# A nanobody against an XRE-family helix-turn-helix protein

This site mixes two kinds of chemistry: tyrosines and other oily side chains lie among acidic ones, mostly on helices. A binder has to cover the former without leaving the latter short of water or polar partners. The target is an XRE-family helix-turn-helix transcriptional regulator from Termititenax, possibly a single domain of it.

Target sequence: MLKTKKWDSAEHFRDEAEITDYLEYVFADSDPKLIARAIGDVVRARGMLTAARHTGLTKAGLYRSLSESGDPKLSTITKVADFLGYRMAFLPKTKSGKRRQAKAA

Starting nanobody: DVQLVESGGGVVQPGGSLRLSCVASGYISSTLNMGWYRQAPGKEREKVAHILRSGSIAYADSAKGRFTISRDESKNTVYLQMNSLRPEDTAAYYCRALARDTLRFYWGQGTLVTVSS

The predicted pose of the binder on its target:
């Protein structure tokens, strides 16, 4: 398409704070397809070749697994999280206004 | 497409208060993950606060205890109440929203806040 530009979030990150913010916004909705895509966006922004070297995975495998149609293995996610400078954790899930709701309960 | 329009900026004395408004169109604001950001002259843009679709709220350290983010669904508006303003709060303030279906961020045009005596 001569006019149509496909949106690519990877082209818009300015710094680490924006990347963290993007992931936080996307993870909040708990949608695995969007989460995989968002991780892939950040990996592409940091450099797919560098990510492949760090994780020991192929570029093609990273592209495929970290897409909206992908189903990344847990081992892929942990290696990518390490590459991105994140640590995986389970956080208690909360409802809207959790601090206020927790006091009311 | 989401359109975001900020208002409520102005010139205030140190210690003063302002309420910024961000009116969303094209989406219902409660279906968006939204936040307030600012950029002071010569500095990088920084997050001030966010209010997520879940209702979860977070503040930057510089804003905690002084600023309050809130949402009014009936007006499709997100607010930033800024109290105890300081000269270092002088900046252009921007509203930002993430549309979850496209993972696209949208920005408003900004509203200027000047804190000086």
């Amino acid at each position: 398409m001569l006019k149509t530009k496909k949106w690519d979030s990877a082209e818009h990150f300015r710094d680490e704070a924006e990347i963290t913010d993007y992931l936080e916004y996307v993870f909040a909705d708990s949608d695995p397809k969007l989460i995989a895509r968002a991780i892939g966006d950040v990996v592409r922004a940091r450099g797919m070749l560098t990510a492949a070297r760090h994780t020991g995975l192929t570029k093609a495998g990273l592209y495929r697994s970290l897409s909206e149609s992908g189903d990344p293995k847990l081992s892929t996610i942990t290696k990518v999280a390490d590459f991105l400078g994140y640590r995986m954790a389970f956080l208690p899930k909360t409802k809207s206004g959790k601090r206020r709701q927790a006091k009311a309960a | 497409d989401v359109q975001l329009v900020e208002s409520g900026g102005g010139v205030v004395q140190p210690g003063g208060s302002l309420r910024l408004s961000c009116v969303a169109s094209g989406y219902i604001s409660s279906t968006l993950n939204m936040g307030w950001y600012r950029q002071a002259p010569g500095k990088e843009r920084e997050k001030v606060a966010h209010i997520l679709r879940s209702g979860s709220i977070a503040y930057a350290d510089s804003a905690k205890g002084r600023f309050t983010i809130s949402r009014d669904e009936s007006k499709n508006t997100v607010y930033l109440q800024m109290n105890s303003l300081r000269p270092e709060d002088t900046a252009a303030y921007y509203c930002r929203a993430l549309a979850r279906d496209t993972l696209r961020f949208y920005w408003g045009q900004g509203t200027l806040v000047t804190v000086s005596s």

Every structure and binding effect here is computed rather than measured. Numbering runs sequentially along each chain, not by an antibody scheme. Mutations are always in the binder, and each mutant is compared with the baseline, the best design so far.

## The loops around the target's tyrosines

Q: Asn33 in CDR1 packs on target Tyr25 and hydrogen-bonds to its backbone, while Leu98 in CDR3 lies against target Tyr22 and Tyr25. With Asn33Gly and Leu98Asp, is predicted binding tighter, looser or the same?

A: Tighter, and this becomes the baseline. Gly33 only grazes Tyr25, and Asp98 keeps Tyr25 but loses Tyr22. Binder Leu32 now reaches target Val26 and Asp29. Trimming position 33 may let CDR1 settle closer, though neither mutation is tested alone.

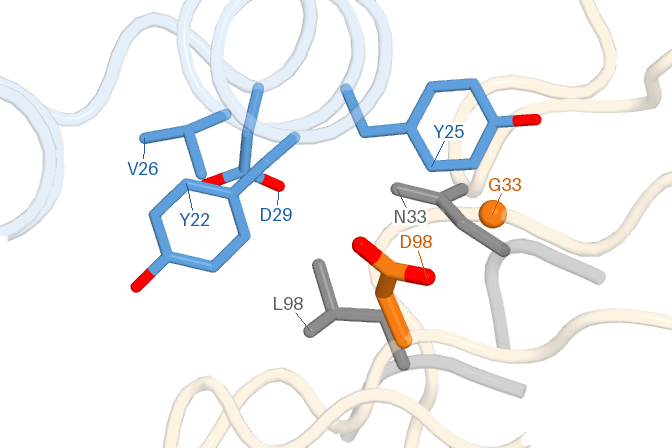
Leu98Asp and Asn33Gly near target Tyr22, Tyr25, Val26 and Asp29, with old side chains gray, new ones orange and target residues blue. Only one of the repeated predictions is pictured each time, with dashes for its possible hydrogen bonds; the text counts only contacts that most of the models share.

Q: Ile57 has no steady contact, and Asp101 brushes target Arg37. Leu103 packs on target Tyr22, Leu34, Arg37 and Ala38, its backbone bonding to Ser9. Do Ile57Arg, Asp101Gly and Leu103Ile give better predicted affinity?

A: No, far poorer, so the baseline stays. No reliable binding pose emerges. Isoleucine's early branch may fit this pocket badly, or glycine may loosen CDR3, but there are no contacts to judge by.

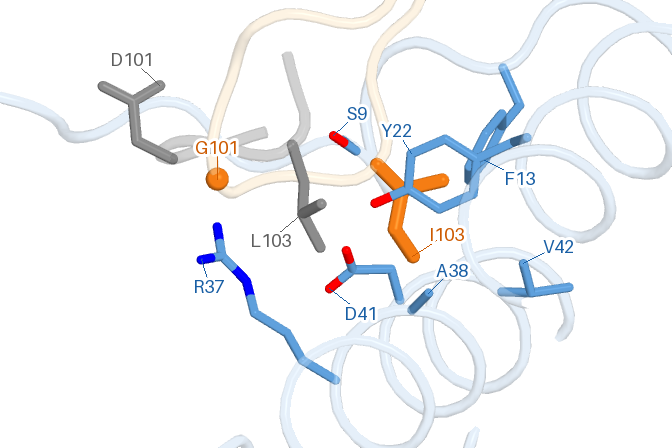
Leu103Ile and Asp101Gly, laid onto the baseline pose near target Tyr22, Arg37 and Ala38.

Q: Met34 has no steady contact, Arg53 forms a salt bridge with target Asp29, and Asp98 rests on target Tyr25. Determine whether modelled binding rises after Met34Ile, Arg53Ser and Asp98Leu.

A: Yes, it rises, and all three carry forward. The pose shifts, and Leu98 again covers both target tyrosines. Ile34 and Ser53 make only glancing contact. Leucine probably suits the aromatic surface better than a carboxylate does, and the Arg53 salt bridge appears dispensable.

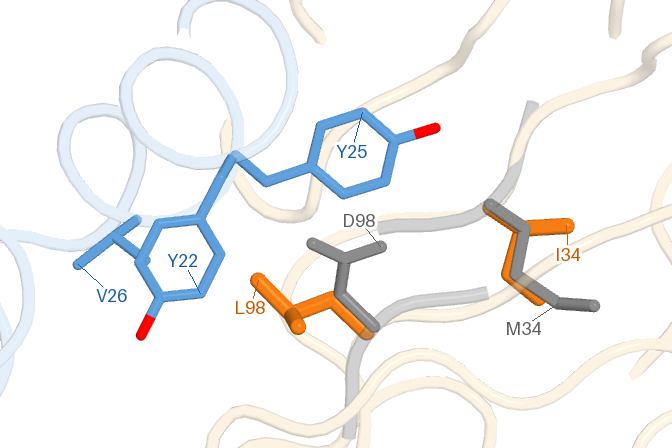
Asp98Leu and Met34Ile beside target Tyr22, Tyr25 and Val26.

## CDR3 and the aromatic patch

Q: Arg104 packs on target Trp7, and Phe105 on target Tyr22 and Tyr25. Are Arg104Thr and Phe105Leu expected to increase affinity?

A: No, a large decrease is expected, and the baseline holds. In a shifted pose, Thr104 meets target Lys6, while Leu105 packs on Ser9 and makes a backbone hydrogen bond with Trp7. Those contacts apparently cannot replace an aromatic ring against the tyrosines.

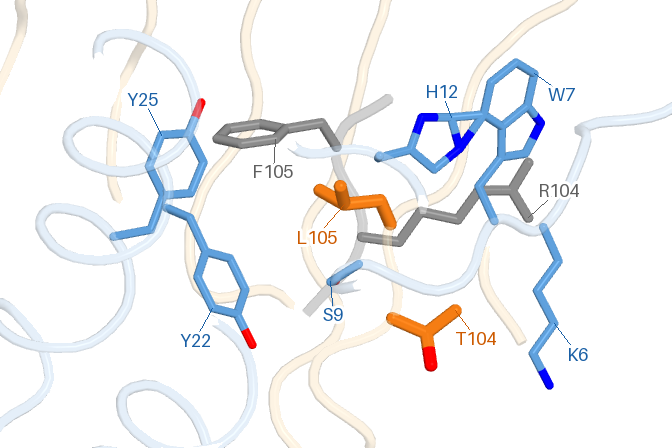
Phe105Leu and Arg104Thr with target Lys6, Trp7, Ser9, Tyr22 and Tyr25.

Q: Gly33 skims target Tyr25, Ser56 has no steady partner, and Phe105 touches both target tyrosines. Are Gly33Asp, Ser56Ala and Phe105Ile neutral for predicted binding?

A: No, they are strongly detrimental and are dropped. The pose moves: Asp33 presses on Tyr25, Ile105 retains only Tyr22, and Ala56 stays unengaged. Reduced aromatic packing and an added acid near an acidic surface could both contribute.

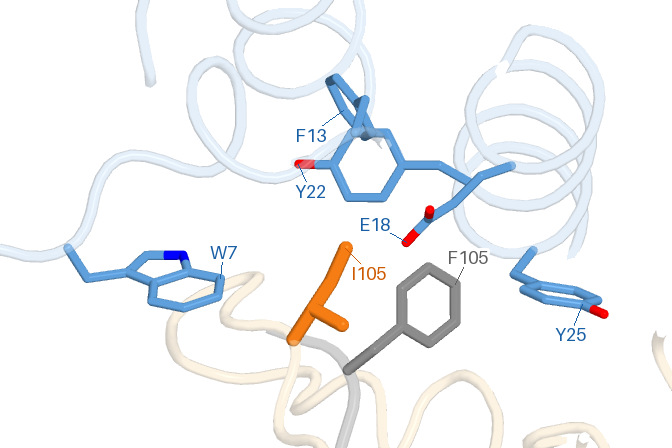
Phe105Ile among target Trp7, Phe13, Glu18, Tyr22 and Tyr25.

Q: Gly55 and Ser56 lack steady contacts, and Leu98 sits on the target's tyrosine pair. True or false: Gly55Tyr, Ser56Arg and Leu98Phe weaken predicted binding.

A: True, so the baseline stays. Tyr55 reaches target Ser96, Arg56 reaches target Leu91 and Pro92, and Phe98 adds target Val26. However, the framework loses binder Tyr37's hydrogen bond to Tyr25 and binder Lys47's salt bridge to Glu24. The added bulk may disturb the fit.

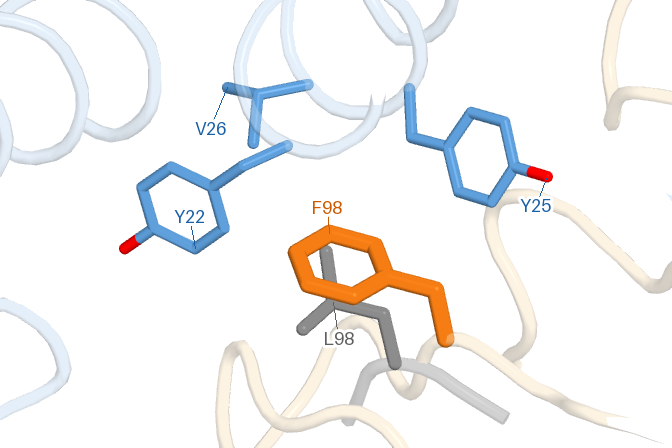
Leu98Phe against target Tyr22, Tyr25 and Val26.

Q: Leu98 and Phe105 both pack on target Tyr22 and Tyr25. Give a verdict on Leu98Met with Phe105Ile: tighter, looser or the same in the model?

A: Looser, and neither is kept. Met98 preserves both tyrosine contacts, whereas Ile105 leaves them and just brushes target Trp7. Binder Arg96 also loses its salt bridge to target Glu18. The missing phenyl ring seems the likelier cause.

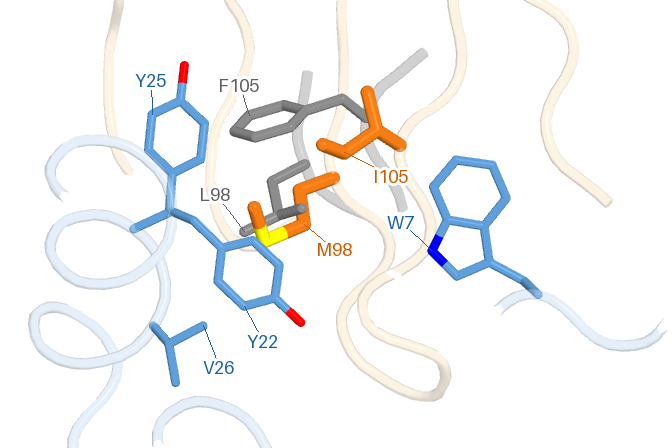
Leu98Met and Phe105Ile near target Trp7, Tyr22, Tyr25 and Val26.

## CDR2 and the acidic rim

Q: Leu32 packs on target Val26, Asp29 and Leu34, Leu52 on target Tyr25 and Ala28, and Arg104 on target Trp7. Do Leu32Tyr, Leu52Ile and Arg104Met improve on the baseline's predicted affinity?

A: No, affinity is poorer and the baseline stands. The pose shifts, Tyr32 trades target Leu34 for Tyr25, Ile52 loses Ala28, and Met104 stays on Trp7. A rigid ring may fit position 32 less well, though the contacts single out no culprit.

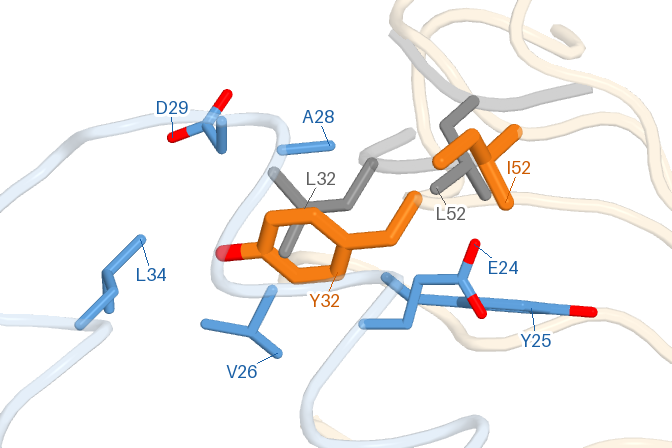
Leu32Tyr and Leu52Ile near target Tyr25, Val26, Ala28, Asp29 and Leu34.

Q: Thr31 has no steady contact, Leu52 lies on target Tyr25 and Ala28, and Ser54 touches Ala28. Determine whether computed binding rises after Thr31Ile, Leu52Ala and Ser54Asn.

A: Yes, it rises, giving a new baseline. Ile31 stays unengaged, Ala52 makes only faint contact, and Asn54 keeps Ala28. Binder His50 gains a hydrogen bond to Tyr25, binder Leu32 packs on that ring, and binder Arg100 pairs with target Asp31. Other polar bonds disappear, so a modest repacking around Tyr25 is only a tentative explanation.

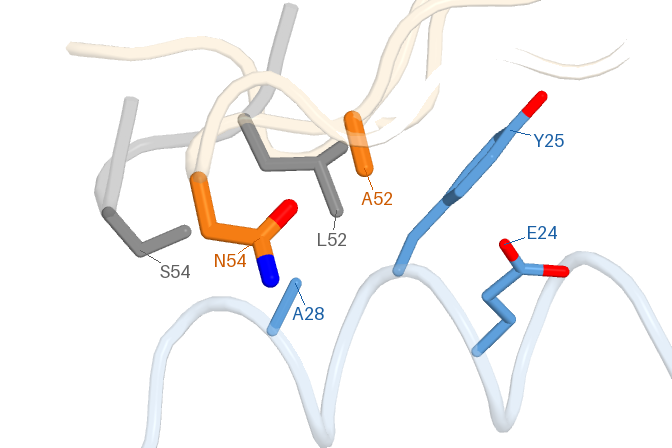
Leu52Ala and Ser54Asn beside target Glu24, Tyr25 and Ala28.

Q: Ser53 grazes target Tyr25, Ala28 and Asp29. Arg100 forms salt bridges with target Asp29 and Asp31, and Phe105 packs on target Glu18, Tyr22 and Tyr25. Are Ser53Phe, Arg100Asn and Phe105His expected to increase affinity?

A: No, a steep decrease is expected, and all are discarded. The model cannot place this binder with confidence. Removing a positive charge while making the ring at 105 more polar plausibly undermines two anchors at once.

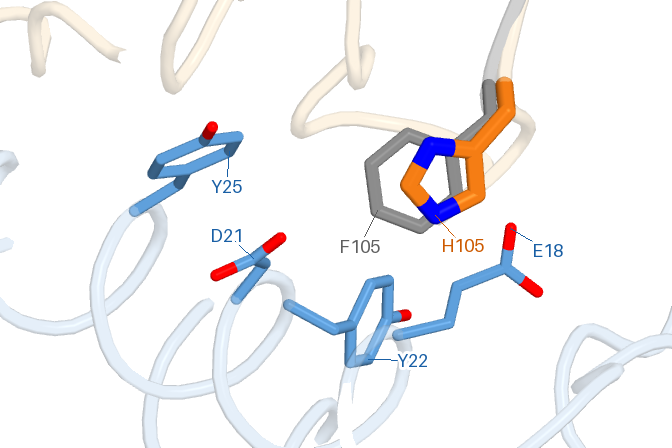
Phe105His, laid onto the baseline pose beside target Glu18, Asp21, Tyr22 and Tyr25.

Q: Ile34 brushes target Tyr25, Leu98 covers both target tyrosines, and Arg100 bridges target Asp29 and Asp31 while packing on Leu34. Are Ile34Phe, Leu98Ile and Arg100Gly neutral in the prediction?

A: No, they are highly detrimental, leaving the baseline unchanged. Phe34 gains a backbone hydrogen bond to Tyr25, and Ile98 keeps both tyrosines. Gly100 has no side chain to offer the aspartates, so the lost salt bridges are the leading suspect.

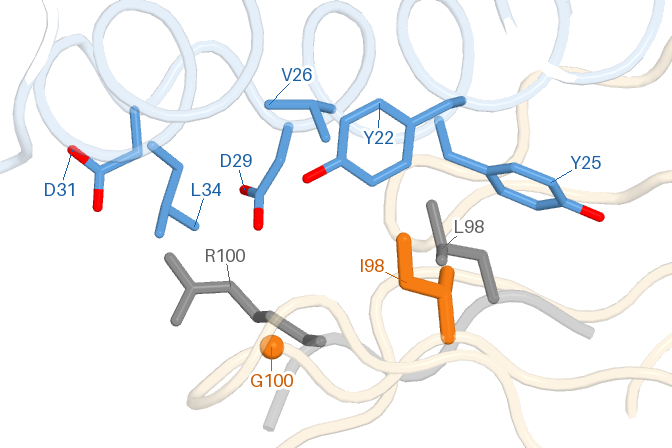
Leu98Ile and Arg100Gly with target Tyr22, Tyr25, Asp29, Asp31 and Leu34.

Q: Gly33 lies lightly on target Tyr25, Gly55's backbone bonds to target Ser96, and Ser56 skims target Glu24 and Ser96. True or false: Gly33Phe, Gly55Trp and Ser56Tyr make a weaker binder in the model.

A: True, much weaker, and none is retained. Phe33 packs on Tyr25, but the pose shifts and binder His50 loses that ring. Trp55 finds no steady partner, and Tyr56 only grazes target Gln101. Large rings probably crowd these compact positions.

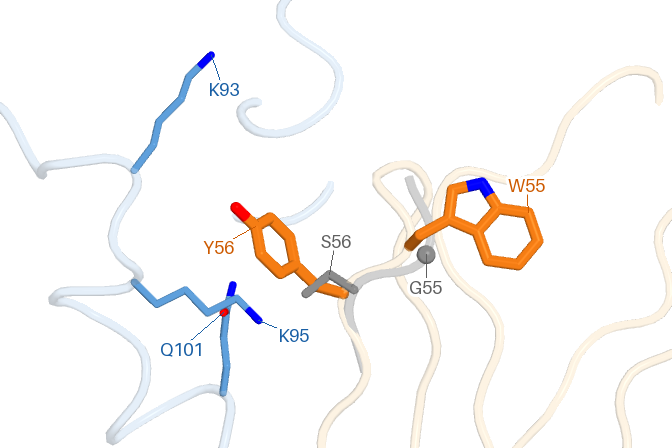
Ser56Tyr and Gly55Trp near target Lys93, Lys95 and Gln101, with the old binder laid onto the new pose.

Q: Asn54 rests on target Ala28, and Leu98 on target Tyr22 and Tyr25. What is the predicted verdict on Asn54Ile with Leu98Ser: tighter, looser or the same?

A: Far looser, with no dependable pose, so the baseline remains. Serine may be too short to cover the tyrosines. Yet polar Asp98 is tolerated in an earlier baseline, so Ile54 may share the blame.

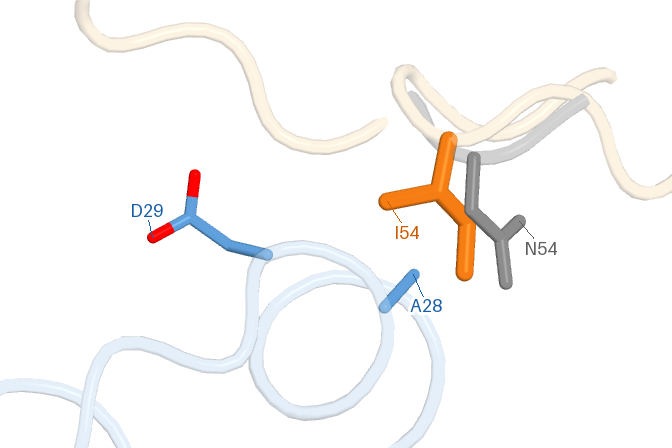
Asn54Ile, laid onto the baseline pose near target Ala28 and Asp29.

Q: Ser53 lightly touches target Tyr25, Ala28 and Asp29, as Ser56 does target Glu24 and Ser96. Do Ser53Asn and Ser56Thr give better computed affinity?

A: No, it is about equal, and the baseline is kept. Asn53 hydrogen-bonds to Asp29, binder His50 gains a bond to target Asp21, and Thr56 has no steady contact. Such bonds may do little more than replace bonds to water.

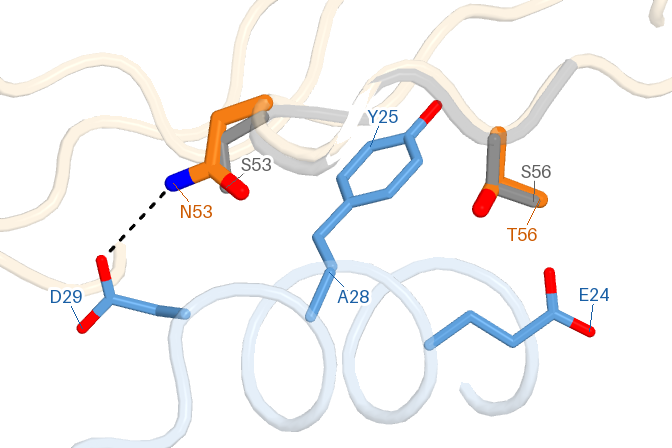
Ser53Asn and Ser56Thr near target Glu24, Tyr25, Ala28 and Asp29.

## Packing along the target's helices

Q: Ser56 sits at the interface's edge, Arg96 forms salt bridges with target Glu18 and Asp21, and Phe105 packs on target Glu18, Tyr22 and Tyr25. Determine whether predicted binding rises after Ser56Lys, Arg96Asn and Phe105Trp.

A: No, it falls sharply, and the mutant is set aside. In a shifted pose, Trp105 keeps both tyrosines and adds target His12 and Asp21, but binder Arg104 leaves target Trp7. Asn96 has no steady contact, and Lys56 makes only fleeting ones. The larger ring apparently cannot offset the lost charge pairing, and may itself displace the loop.

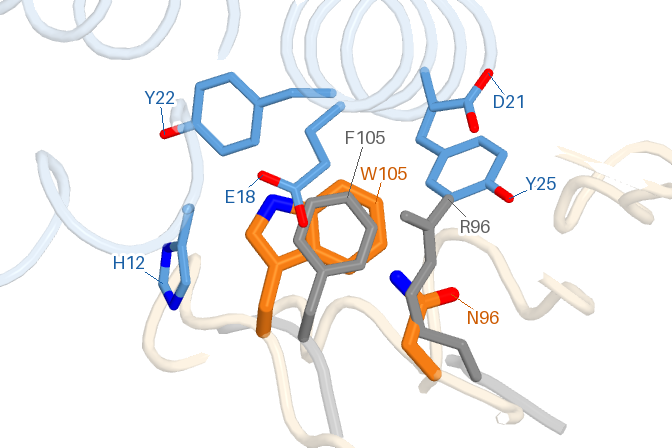
Phe105Trp and Arg96Asn with target His12, Glu18, Asp21, Tyr22 and Tyr25.

Q: Leu32 packs on target Tyr25, Val26 and Asp29, Ser53 brushes Asp29, and Leu103 lies against target Tyr22, Leu34 and Arg37. Are Leu32Phe, Ser53Asp and Leu103Phe expected to increase affinity?

A: No, a decrease is expected, so the baseline holds. Both phenylalanines keep the leucines' contacts, and Phe32 adds target Leu34. Asp53 has no steady partner, and binder Arg100 loses target Asp31. Repulsion between Asp53 and the acidic rim is plausible, as is crowding by the rings.

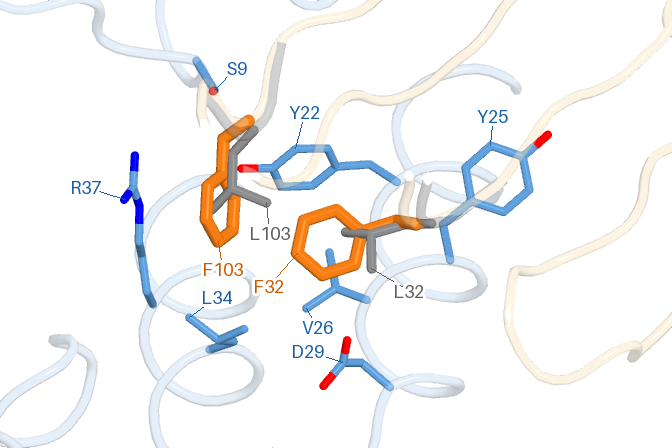
Leu103Phe and Leu32Phe near target Tyr22, Tyr25, Val26, Asp29, Leu34 and Arg37.

Q: Gly33, Ile34 and Ala52 all graze target Tyr25, with Ala52 also near Ala28. Are Gly33Ala, Ile34Met and Ala52Met neutral for modelled binding?

A: Yes, about neutral, and the baseline stays. Ala33 packs on Tyr25, Met52 packs on target Glu24, Tyr25 and Ala28, and Met34 disengages. Meanwhile, binder Leu32 loses Tyr25 and binder Asn54 loses Ala28, so gains and losses may cancel.

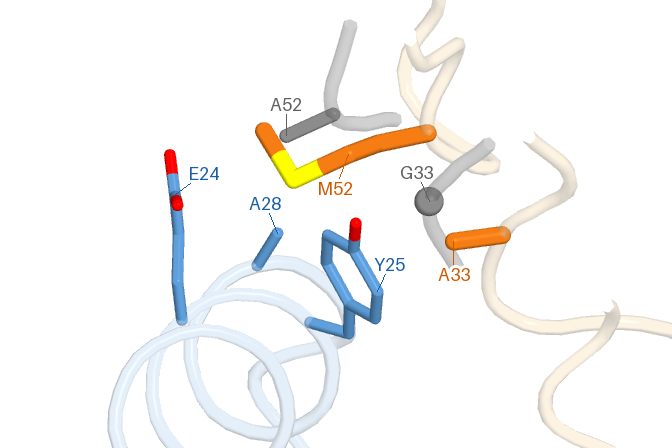
Ala52Met and Gly33Ala beside target Glu24, Tyr25 and Ala28.

## What this target wants

The best design carries Thr31Ile, Asn33Gly, Met34Ile, Leu52Ala, Arg53Ser and Ser54Asn, with Leu98 restored. It is predicted to bind far better than the starting nanobody, through a confidently modelled interface.

Final sequence: DVQLVESGGGVVQPGGSLRLSCVASGYISSILGIGWYRQAPGKEREKVAHIASNGSIAYADSAKGRFTISRDESKNTVYLQMNSLRPEDTAAYYCRALARDTLRFYWGQGTLVTVSS

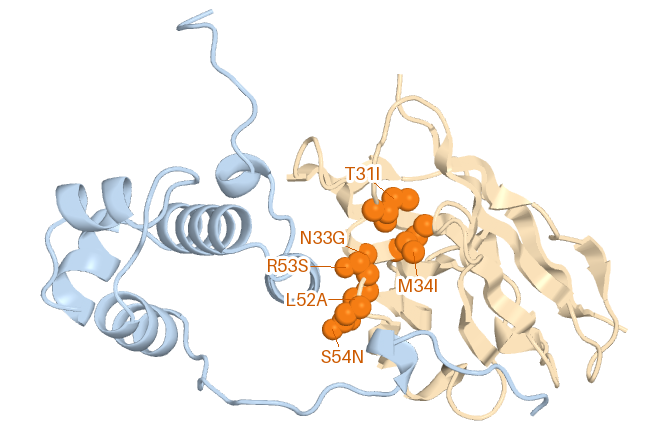
The whole final complex, with the target pale blue, the binder pale orange and side chains that differ from the start as orange spheres.

The predictions favor hydrophobic cover for target Tyr22 and Tyr25, supplied by binder Leu98 and Phe105 and flanked by Leu32 and Leu103. Every mutant that replaces Phe105 fares worse, even with another aromatic. Binder His50 adds hydrogen bonds to target Glu24 and Tyr25, and binder Arg104 lies on target Trp7.

They also favor positive charge at both ends of this patch: binder Arg96 for target Glu18 and Asp21, and binder Arg100 for target Asp29 and Asp31. The framework's Tyr37 and Lys47 also engage Asp21.

Elsewhere, the models prefer glycine or alanine at binder position 33, glycine at 55, and small, uncharged polar residues at 53 and 56. Position 52 accepts alanine or methionine. They argue against large rings at 33 and 55, acids at 33 and 53, and removing Arg96 or Arg100. Because the mutations come in groups, each of these preferences is an inference.